Client: The target is a MoaD/ThiS family protein from a Clostridia bacterium.

Target sequence: MACFYYSLKTYSAEGSFNIEGKLVLPVQDITLEDFLKEISKKLGEDLNLVSADHGDHLILVNKMRVDWEREKKMLLFDGDQLVWIAPPFGG

Starting minibinder: QKFDYSDEELYAKVLWVLEIILELKIKVDEDFIEFIKKQFKKYFSDEVVDEFINHIKKKADEINDEEAVEKIIEEFMDIVSKLKKQ

Backbone model:
């Protein structure tokens, strides 16, 4: 069992949104892309995480920026934290 | 080529960057700057993007609270307003 943490954020003129949580999964590691799938399952199908153009999102793993196209297969381990920041206006 | 954007669109993108820096204490290094340039060049002229990058480099150490963020945005929007009148 490993515990993985996430924050889904956006910042806009209407205010900041922040959805924080954790997943406890029966694995030792998980890829970044598979972790996003698990978050989407937990939060519902109307999240843009599965189908999103991730190139515009600011993505941090343990406070380090990662490039989605190069790092989507990177492994996350127990205690790792994802911060996922959506751009304003979808773009 | 014309970049057709509203002040609201520029404000929102600038706010997004400054709030990220404020809340997450992200270092304004070359990697972060390249990411911001890439995103901003989709929507804004090279002149506006270059001015924004110079502005955040100058103001990076001043991004300490929401009041500072608002002041920095207002200063930048004034600079861009002068560019539009030219």
């Amino acid at each position: 069992m490993a515990c993985f943490y996430y924050s889904l954020k956006t910042y806009s003129a209407e205010g900041s949104f922040n959805i924080e949580g954790k997943l406890v999964l029966p694995v030792q590691d998980i890829t970044l892309e598979d972790f996003l799938k698990e978050i989407s399952k937990k939060l519902g199908e109307d999240l843009n995480l599965v189908s999103a153009d991730h190139g515009d999102h600011l993505i941090l793993v343990n406070k380090m920026r990662v490039d989605w196209e190069r790092e989507k297969k990177m492994l996350l381990f127990d205690g790792d934290q994802l911060v996922w920041i959506a751009p304003p206006f979808g773009g | 080529q014309k970049f057709d954007y509203s002040d609201e669109e520029l404000y929102a993108k600038v706010l997004w960057v400054l709030e990220i820096i404020l809340e997450l204490k992200i270092k304004v290094d070359e990697d972060f700057i390249e990411f911001i340039k890439k995103q901003f060049k989709k929507y804004f002229s090279d002149e506006v993007v270059d001015e924004f990058i110079n502005h955040i480099k100058k103001k990076a150490d001043e991004i300490n609270d929401e009041e500072a963020v608002e002041k920095i945005i207002e200063e930048f929007m004034d600079i861009v307003s002068k560019l539009k009148k030219q």

Consultant: Every structure and binding effect here is a model's prediction, and none should be taken as an experimental finding.

Client: The binder's L15, in helix 1, rests against target S12. Does the binder hold the target better with L15→A?

Consultant: No, predicted binding is worse, so the starting design remains the template, our best so far. Alanine makes no steady contact, and binder W16 loses its hold on target L58 and the A86 backbone. Leucine's reach probably helps seat this helix.

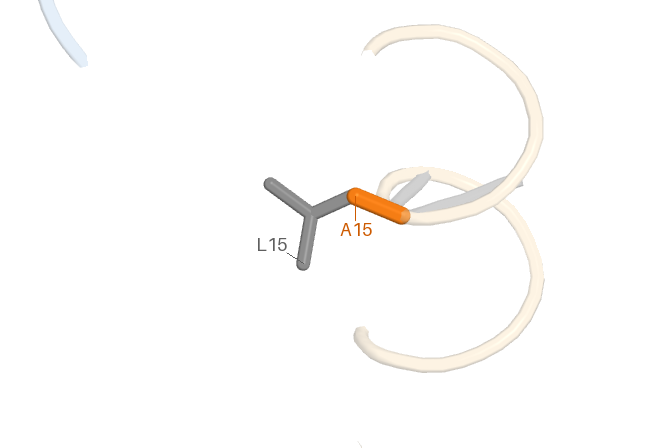
L15→A, with the old binder laid onto the new pose and no target residue near enough to draw; close-ups show the old side chain gray, the new one orange and target residues blue. These views use one predicted model apiece and draw its polar contacts as dashes; the text follows the consensus of the predictions, so the two can differ.

Client: Binder Q39, in helix 2, touches target D56 and hydrogen-bonds to the G55 backbone. Does Q39→M bring stronger binding?

Consultant: Yes, much stronger binding is predicted, and this design becomes the template. Methionine gives up the hydrogen bond but stays against D56. Binder Y43 now hydrogen-bonds to D56, while binder A12 and L15 reach target P88 and A13, respectively. A flexible, nonpolar side chain may let both helices settle more snugly.

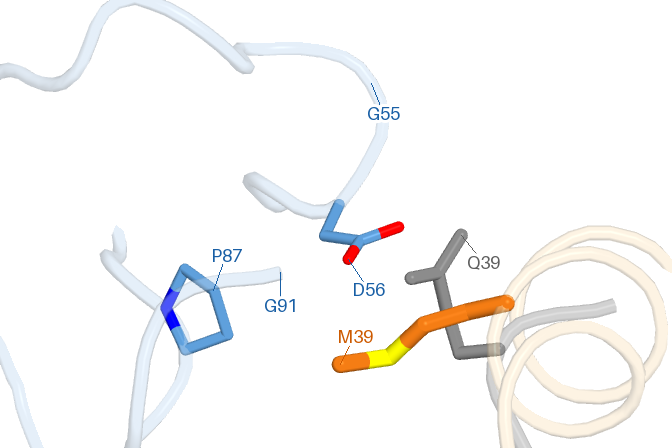
Q39→M with target G55, D56, P87 and G91.

Client: Binder W16, in helix 1, nestles among target Y11, L58, I85, A86, P87 and P88, and hydrogen-bonds to the A86 backbone. Quick question: does W16→M improve binding?

Consultant: No, it is predicted to bind far worse. No reliable pose emerges, so the new contacts are unknown. Methionine presumably cannot replace the broad ring in that largely hydrophobic pocket.

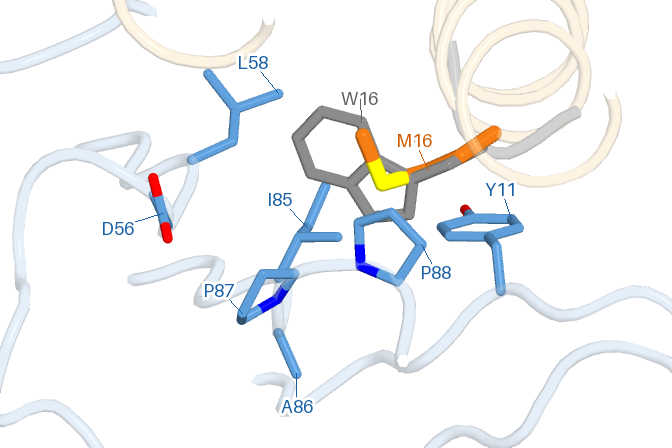
W16→M with target Y11, L58, I85 and P87 among its neighbors.

Client: In the template, L24 of helix 1 lies against target K9. Frankly, is L24→E bad news for binding?

Consultant: No, good news: predicted binding rises, and the swap joins M39 in the template. Glutamate forms a salt bridge with K9, hydrogen-bonds to target Y11 and touches L60 and I85. It likely gains by giving these strands' polar groups partners that leucine cannot offer.

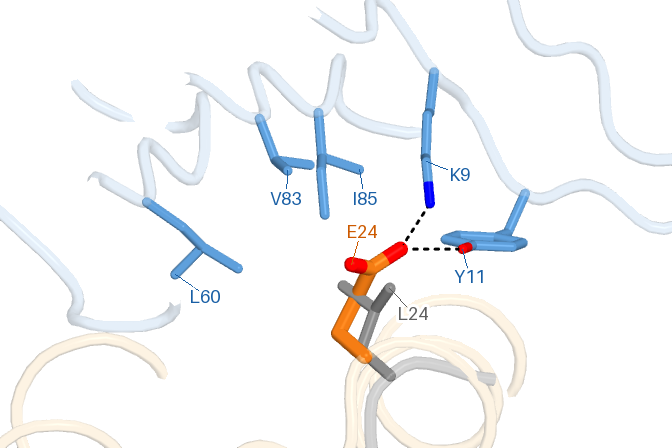
L24→E with target K9, Y11, L60, V83 and I85.

Client: Binder D31, in helix 2, forms a salt bridge with target R65. Would the D31→E design outcompete the template?

Consultant: No, it would be expected to lose. Glutamate only grazes R65, and a new salt bridge from binder K38 to target E69 does not compensate. The charge is unchanged, so the extra length probably misplaces it.

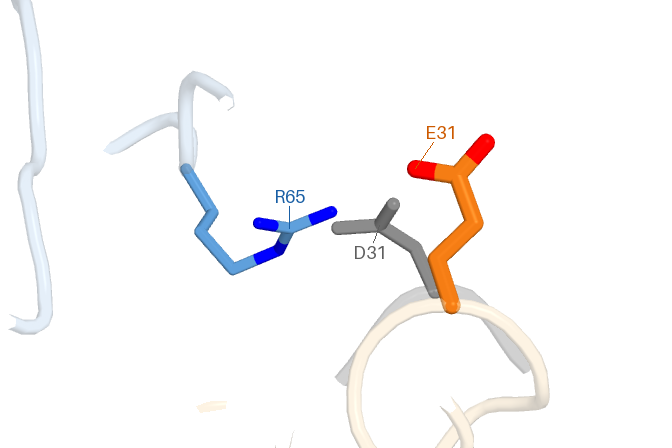
D31→E with target R65.

Client: Binder M39 sits against target D56. Following M39→K, how does the design compare with the template?

Consultant: It binds worse in the prediction. Lysine does form a salt bridge with D56, but binder Y43 no longer presses against that residue, and binder F35 loses target H57. The charge pair may not repay the disturbed packing and the cost of drawing lysine out of water.

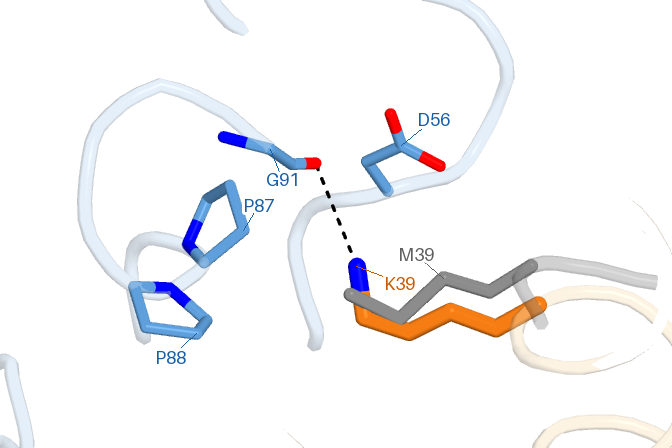
M39→K with target D56, P87, P88 and G91.

Client: Binder K42, in helix 2, has a salt bridge to target D56 and a hydrogen bond to the H54 backbone. Is binding better with K42→D?

Consultant: No, it is modelled as worse. Aspartate finds no lasting partner, and binder Y43 also lets go of D56. A short acid is probably both out of reach and unwelcome beside this acidic loop.

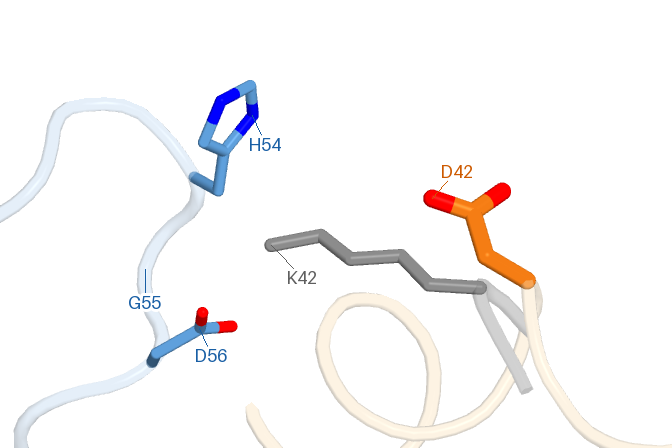
K42→D with target H54, G55 and D56.

Client: Back to binder D31, paired with target R65. Does D31→K strengthen binding?

Consultant: No, computed binding weakens. The salt bridge goes and lysine hardly meets R65, as one would expect of like charges.

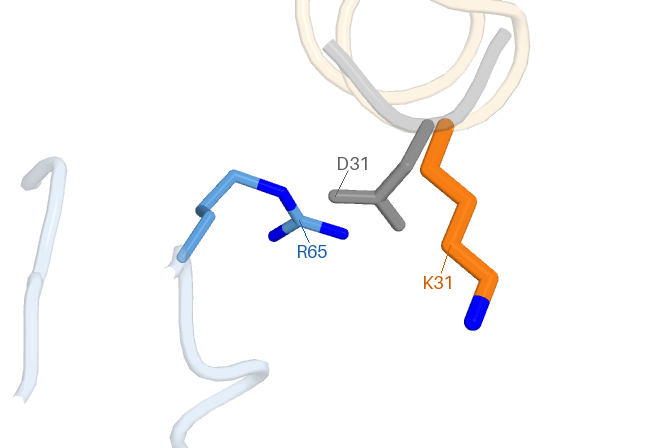
D31→K with target R65.

Client: Binder W16 fills the pocket between target Y11 and P88. Briefly, does W16→N make it bind better?

Consultant: No, predicted binding falls sharply. Asparagine keeps only Y11, and the binder shifts, with its L15 leaving target S12 and A13. A small polar group seems a poor filler for this pocket.

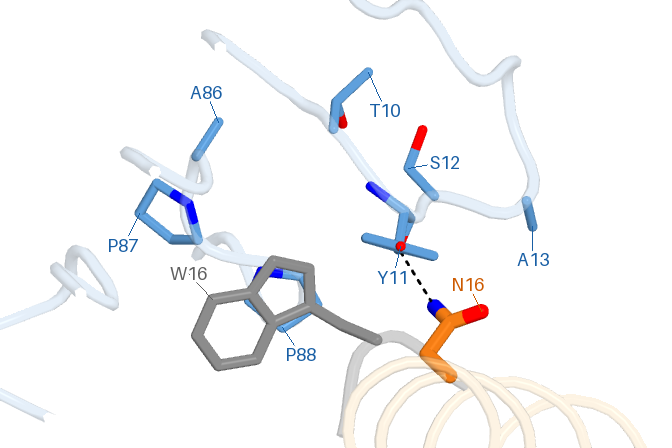
W16→N with target Y11, A86, P87 and P88 among its neighbors.

Client: Binder E8, in helix 1, just brushes target F89. Is E8→R bad news?

Consultant: No, the predicted news is neutral, and the template keeps E8. Arginine makes no persistent contact, so this position probably lies too far out for its charge to matter.

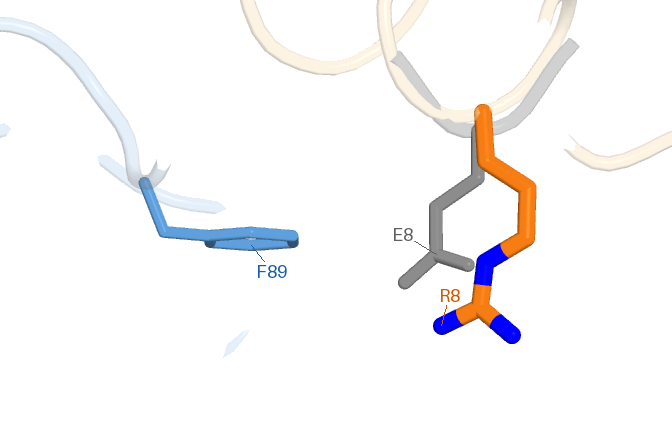
E8→R with target F89.

Client: Binder W16 lies against target L58 and I85, among others. Would the W16→V design beat the template to the target?

Consultant: No, it would be expected to lose badly. The pose moves, and valine touches target F89 instead of the pocket, as do binder K13 and V17. Being hydrophobic is apparently not enough without size.

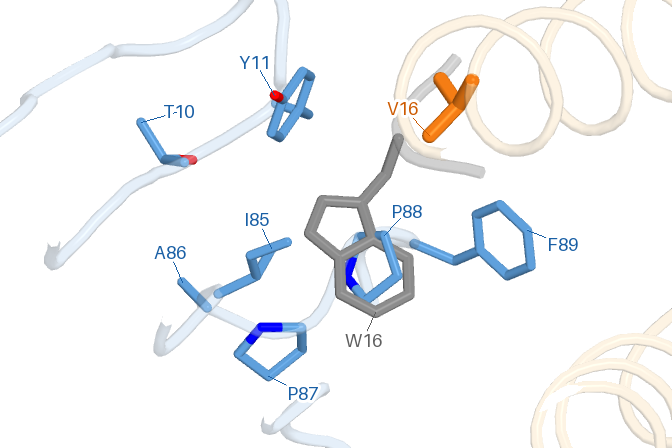
W16→V with target Y11, I85, P88 and F89 among its neighbors.

Client: And following W16→I, which replaces that same pocket-filling ring, how does the design compare?

Consultant: It is predicted to bind worse than the template, though the drop is smaller than with valine. The binder again shifts, leaving isoleucine against target F89. The contacts are so similar that they do not explain the milder loss.

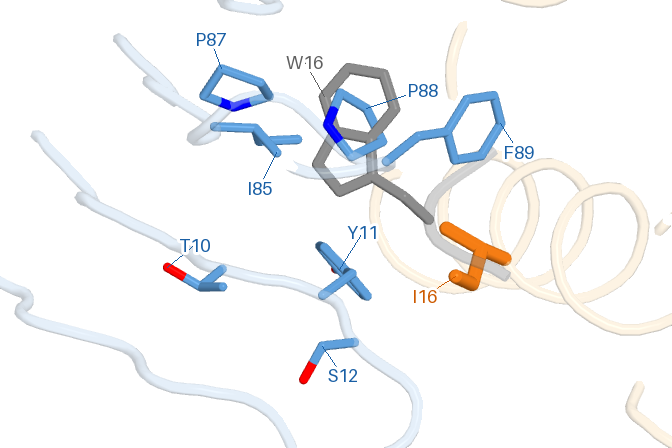
W16→I with target Y11, I85, P88 and F89 among its neighbors.

Client: Binder K13, in helix 1, leans on target P88. Does the binder do better with K13→E?

Consultant: No, predicted binding is worse. Glutamate still touches P88, and binder K42 even gains a salt bridge to target D53, so the contacts leave this result unexplained.

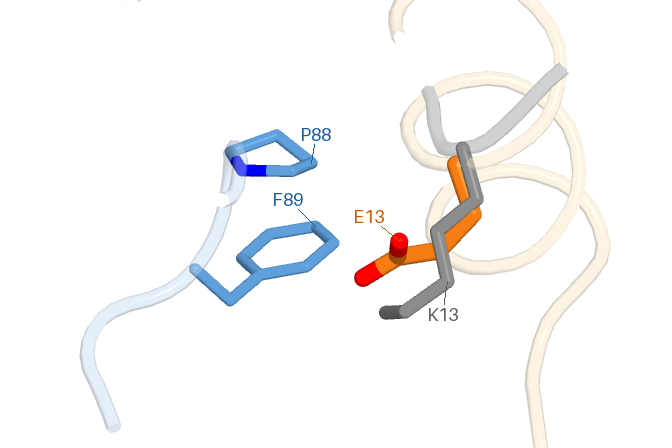
K13→E with target P88 and F89.

Client: Binder E19, in helix 1, lies along target Y11. Does E19→F give stronger binding?

Consultant: No, modelled binding roughly matches the template, which keeps E19. Phenylalanine touches the same tyrosine, and an aromatic partner seems to add little here.

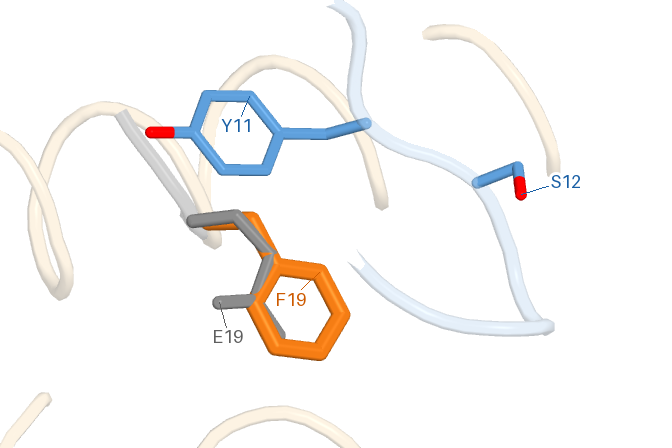
E19→F with target Y11 and S12.

Client: One turn along, binder E23 also touches target Y11. Quickly, does E23→M help?

Consultant: No, predicted binding stays about the same, so E23 stays too. Methionine keeps the Y11 contact, which suggests the charge is dispensable.

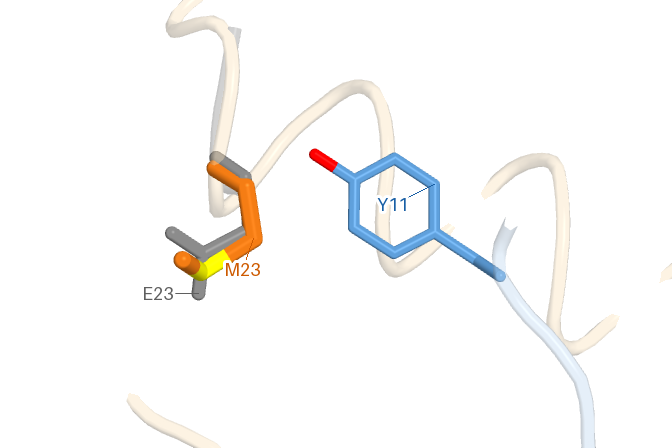
E23→M with target Y11.

Client: Binder L15 now covers target S12 and A13. Honestly, is L15→Q bad news?

Consultant: Yes, binding suffers in the prediction. Glutamine hydrogen-bonds to the A13 backbone but loses leucine's packing. Together with the alanine result, this suggests the loop prefers a sizeable nonpolar neighbor.

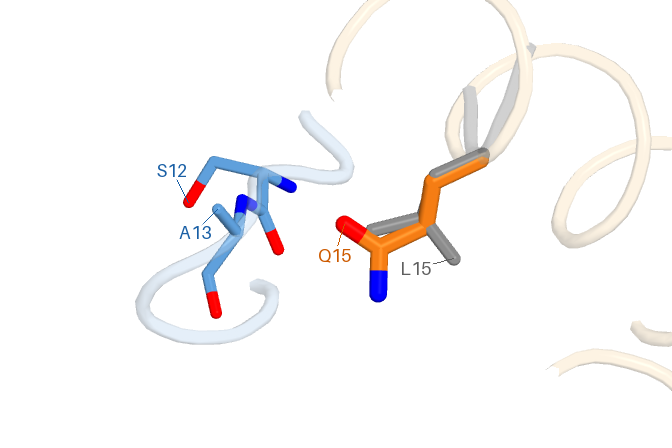
L15→Q with target S12 and A13.

Client: Binder F35, in helix 2, contacts target D56, H57, L58 and R65. Would the F35→E design outcompete the template?

Consultant: No, it would be expected to lose by a wide margin. Glutamate forms a salt bridge with R65, but binder D31 loses its own, and the ring's packing is gone. The design seems to give up a broad contact merely to change the arginine's partner.

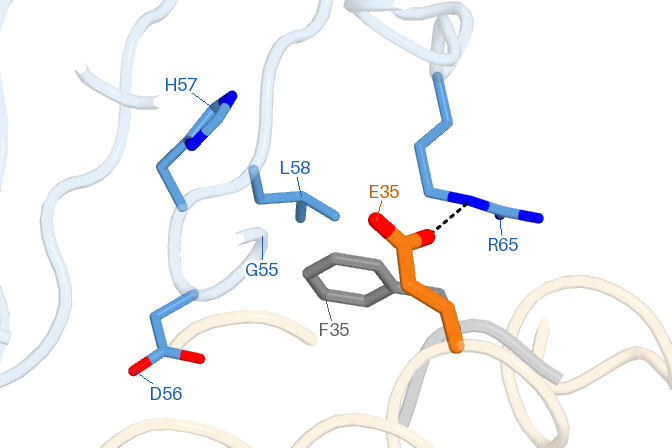
F35→E with target G55, D56, H57, L58 and R65.

Client: Binder W16 spans from target Y11 to P88 and bonds to the A86 backbone. Following W16→Y, how does binding compare?

Consultant: It is predicted to be worse than the template's. Tyrosine stays in the pocket against target I85 through P88, with hydrogen bonds to the backbone at D56, L58 and I85. But it loses Y11, and binder I20 loses target I85. The smaller ring probably fills the space less completely.

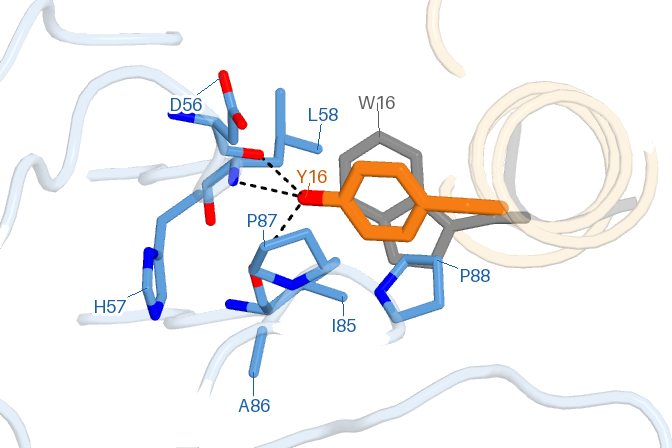
W16→Y with target D56, L58, I85 and P87 among its neighbors.

Client: Binder D31 holds its salt bridge to target R65. Is binding better with D31→Y?

Consultant: No, it is computed to be worse. Tyrosine scarcely reaches R65. Like glutamate and lysine, it loses the salt bridge, suggesting that aspartate's charge and short length both matter.

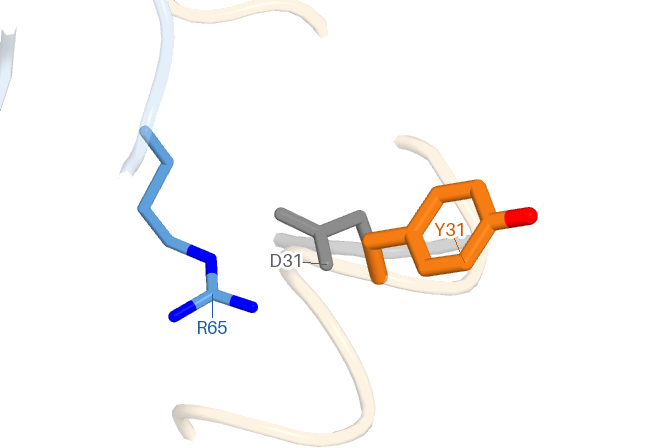
D31→Y with target R65.

Client: Which design is best overall?

Consultant: The one carrying Q39→M and L24→E. It is predicted to bind far better than the start, with a confidently modelled interface.

Final sequence: QKFDYSDEELYAKVLWVLEIILEEKIKVDEDFIEFIKKMFKKYFSDEVVDEFINHIKKKADEINDEEAVEKIIEEFMDIVSKLKKQ

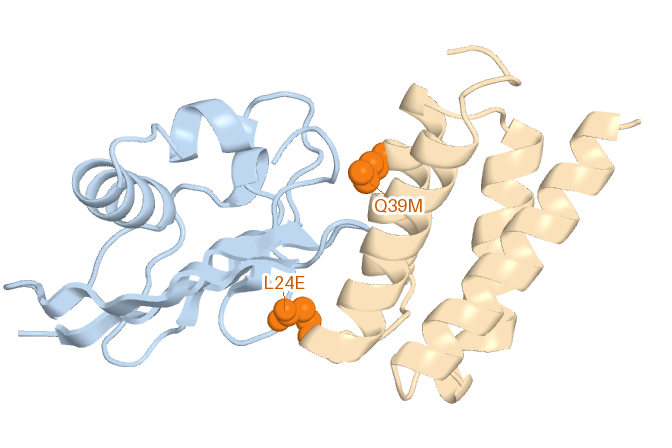
The whole final complex, with the target pale blue, the binder pale orange and the side chains that differ from the start as orange spheres.

Client: So what does this target want from a binder?

Consultant: The predictions favor large aromatic anchors: W16 in the pocket lined by target Y11, L58, I85 and A86 through P88, and F35 against target D56 through L58 and R65. Around them, they favor nonpolar packing from binder L15 on target S12 and A13, and from binder M39 beside target D56.

Charges are favored where they fit: binder E24 with target K9, the short D31 with target R65, and K42 with target D56. Binder K13 is also preferred over glutamate, for unclear reasons, while positions 8, 19 and 23 tolerate the swaps tried.

The predictions argue against shrinking W16, reversing the charge at 31 or 42, and trading good packing at 15, 35 or 39 for a hydrogen bond or salt bridge.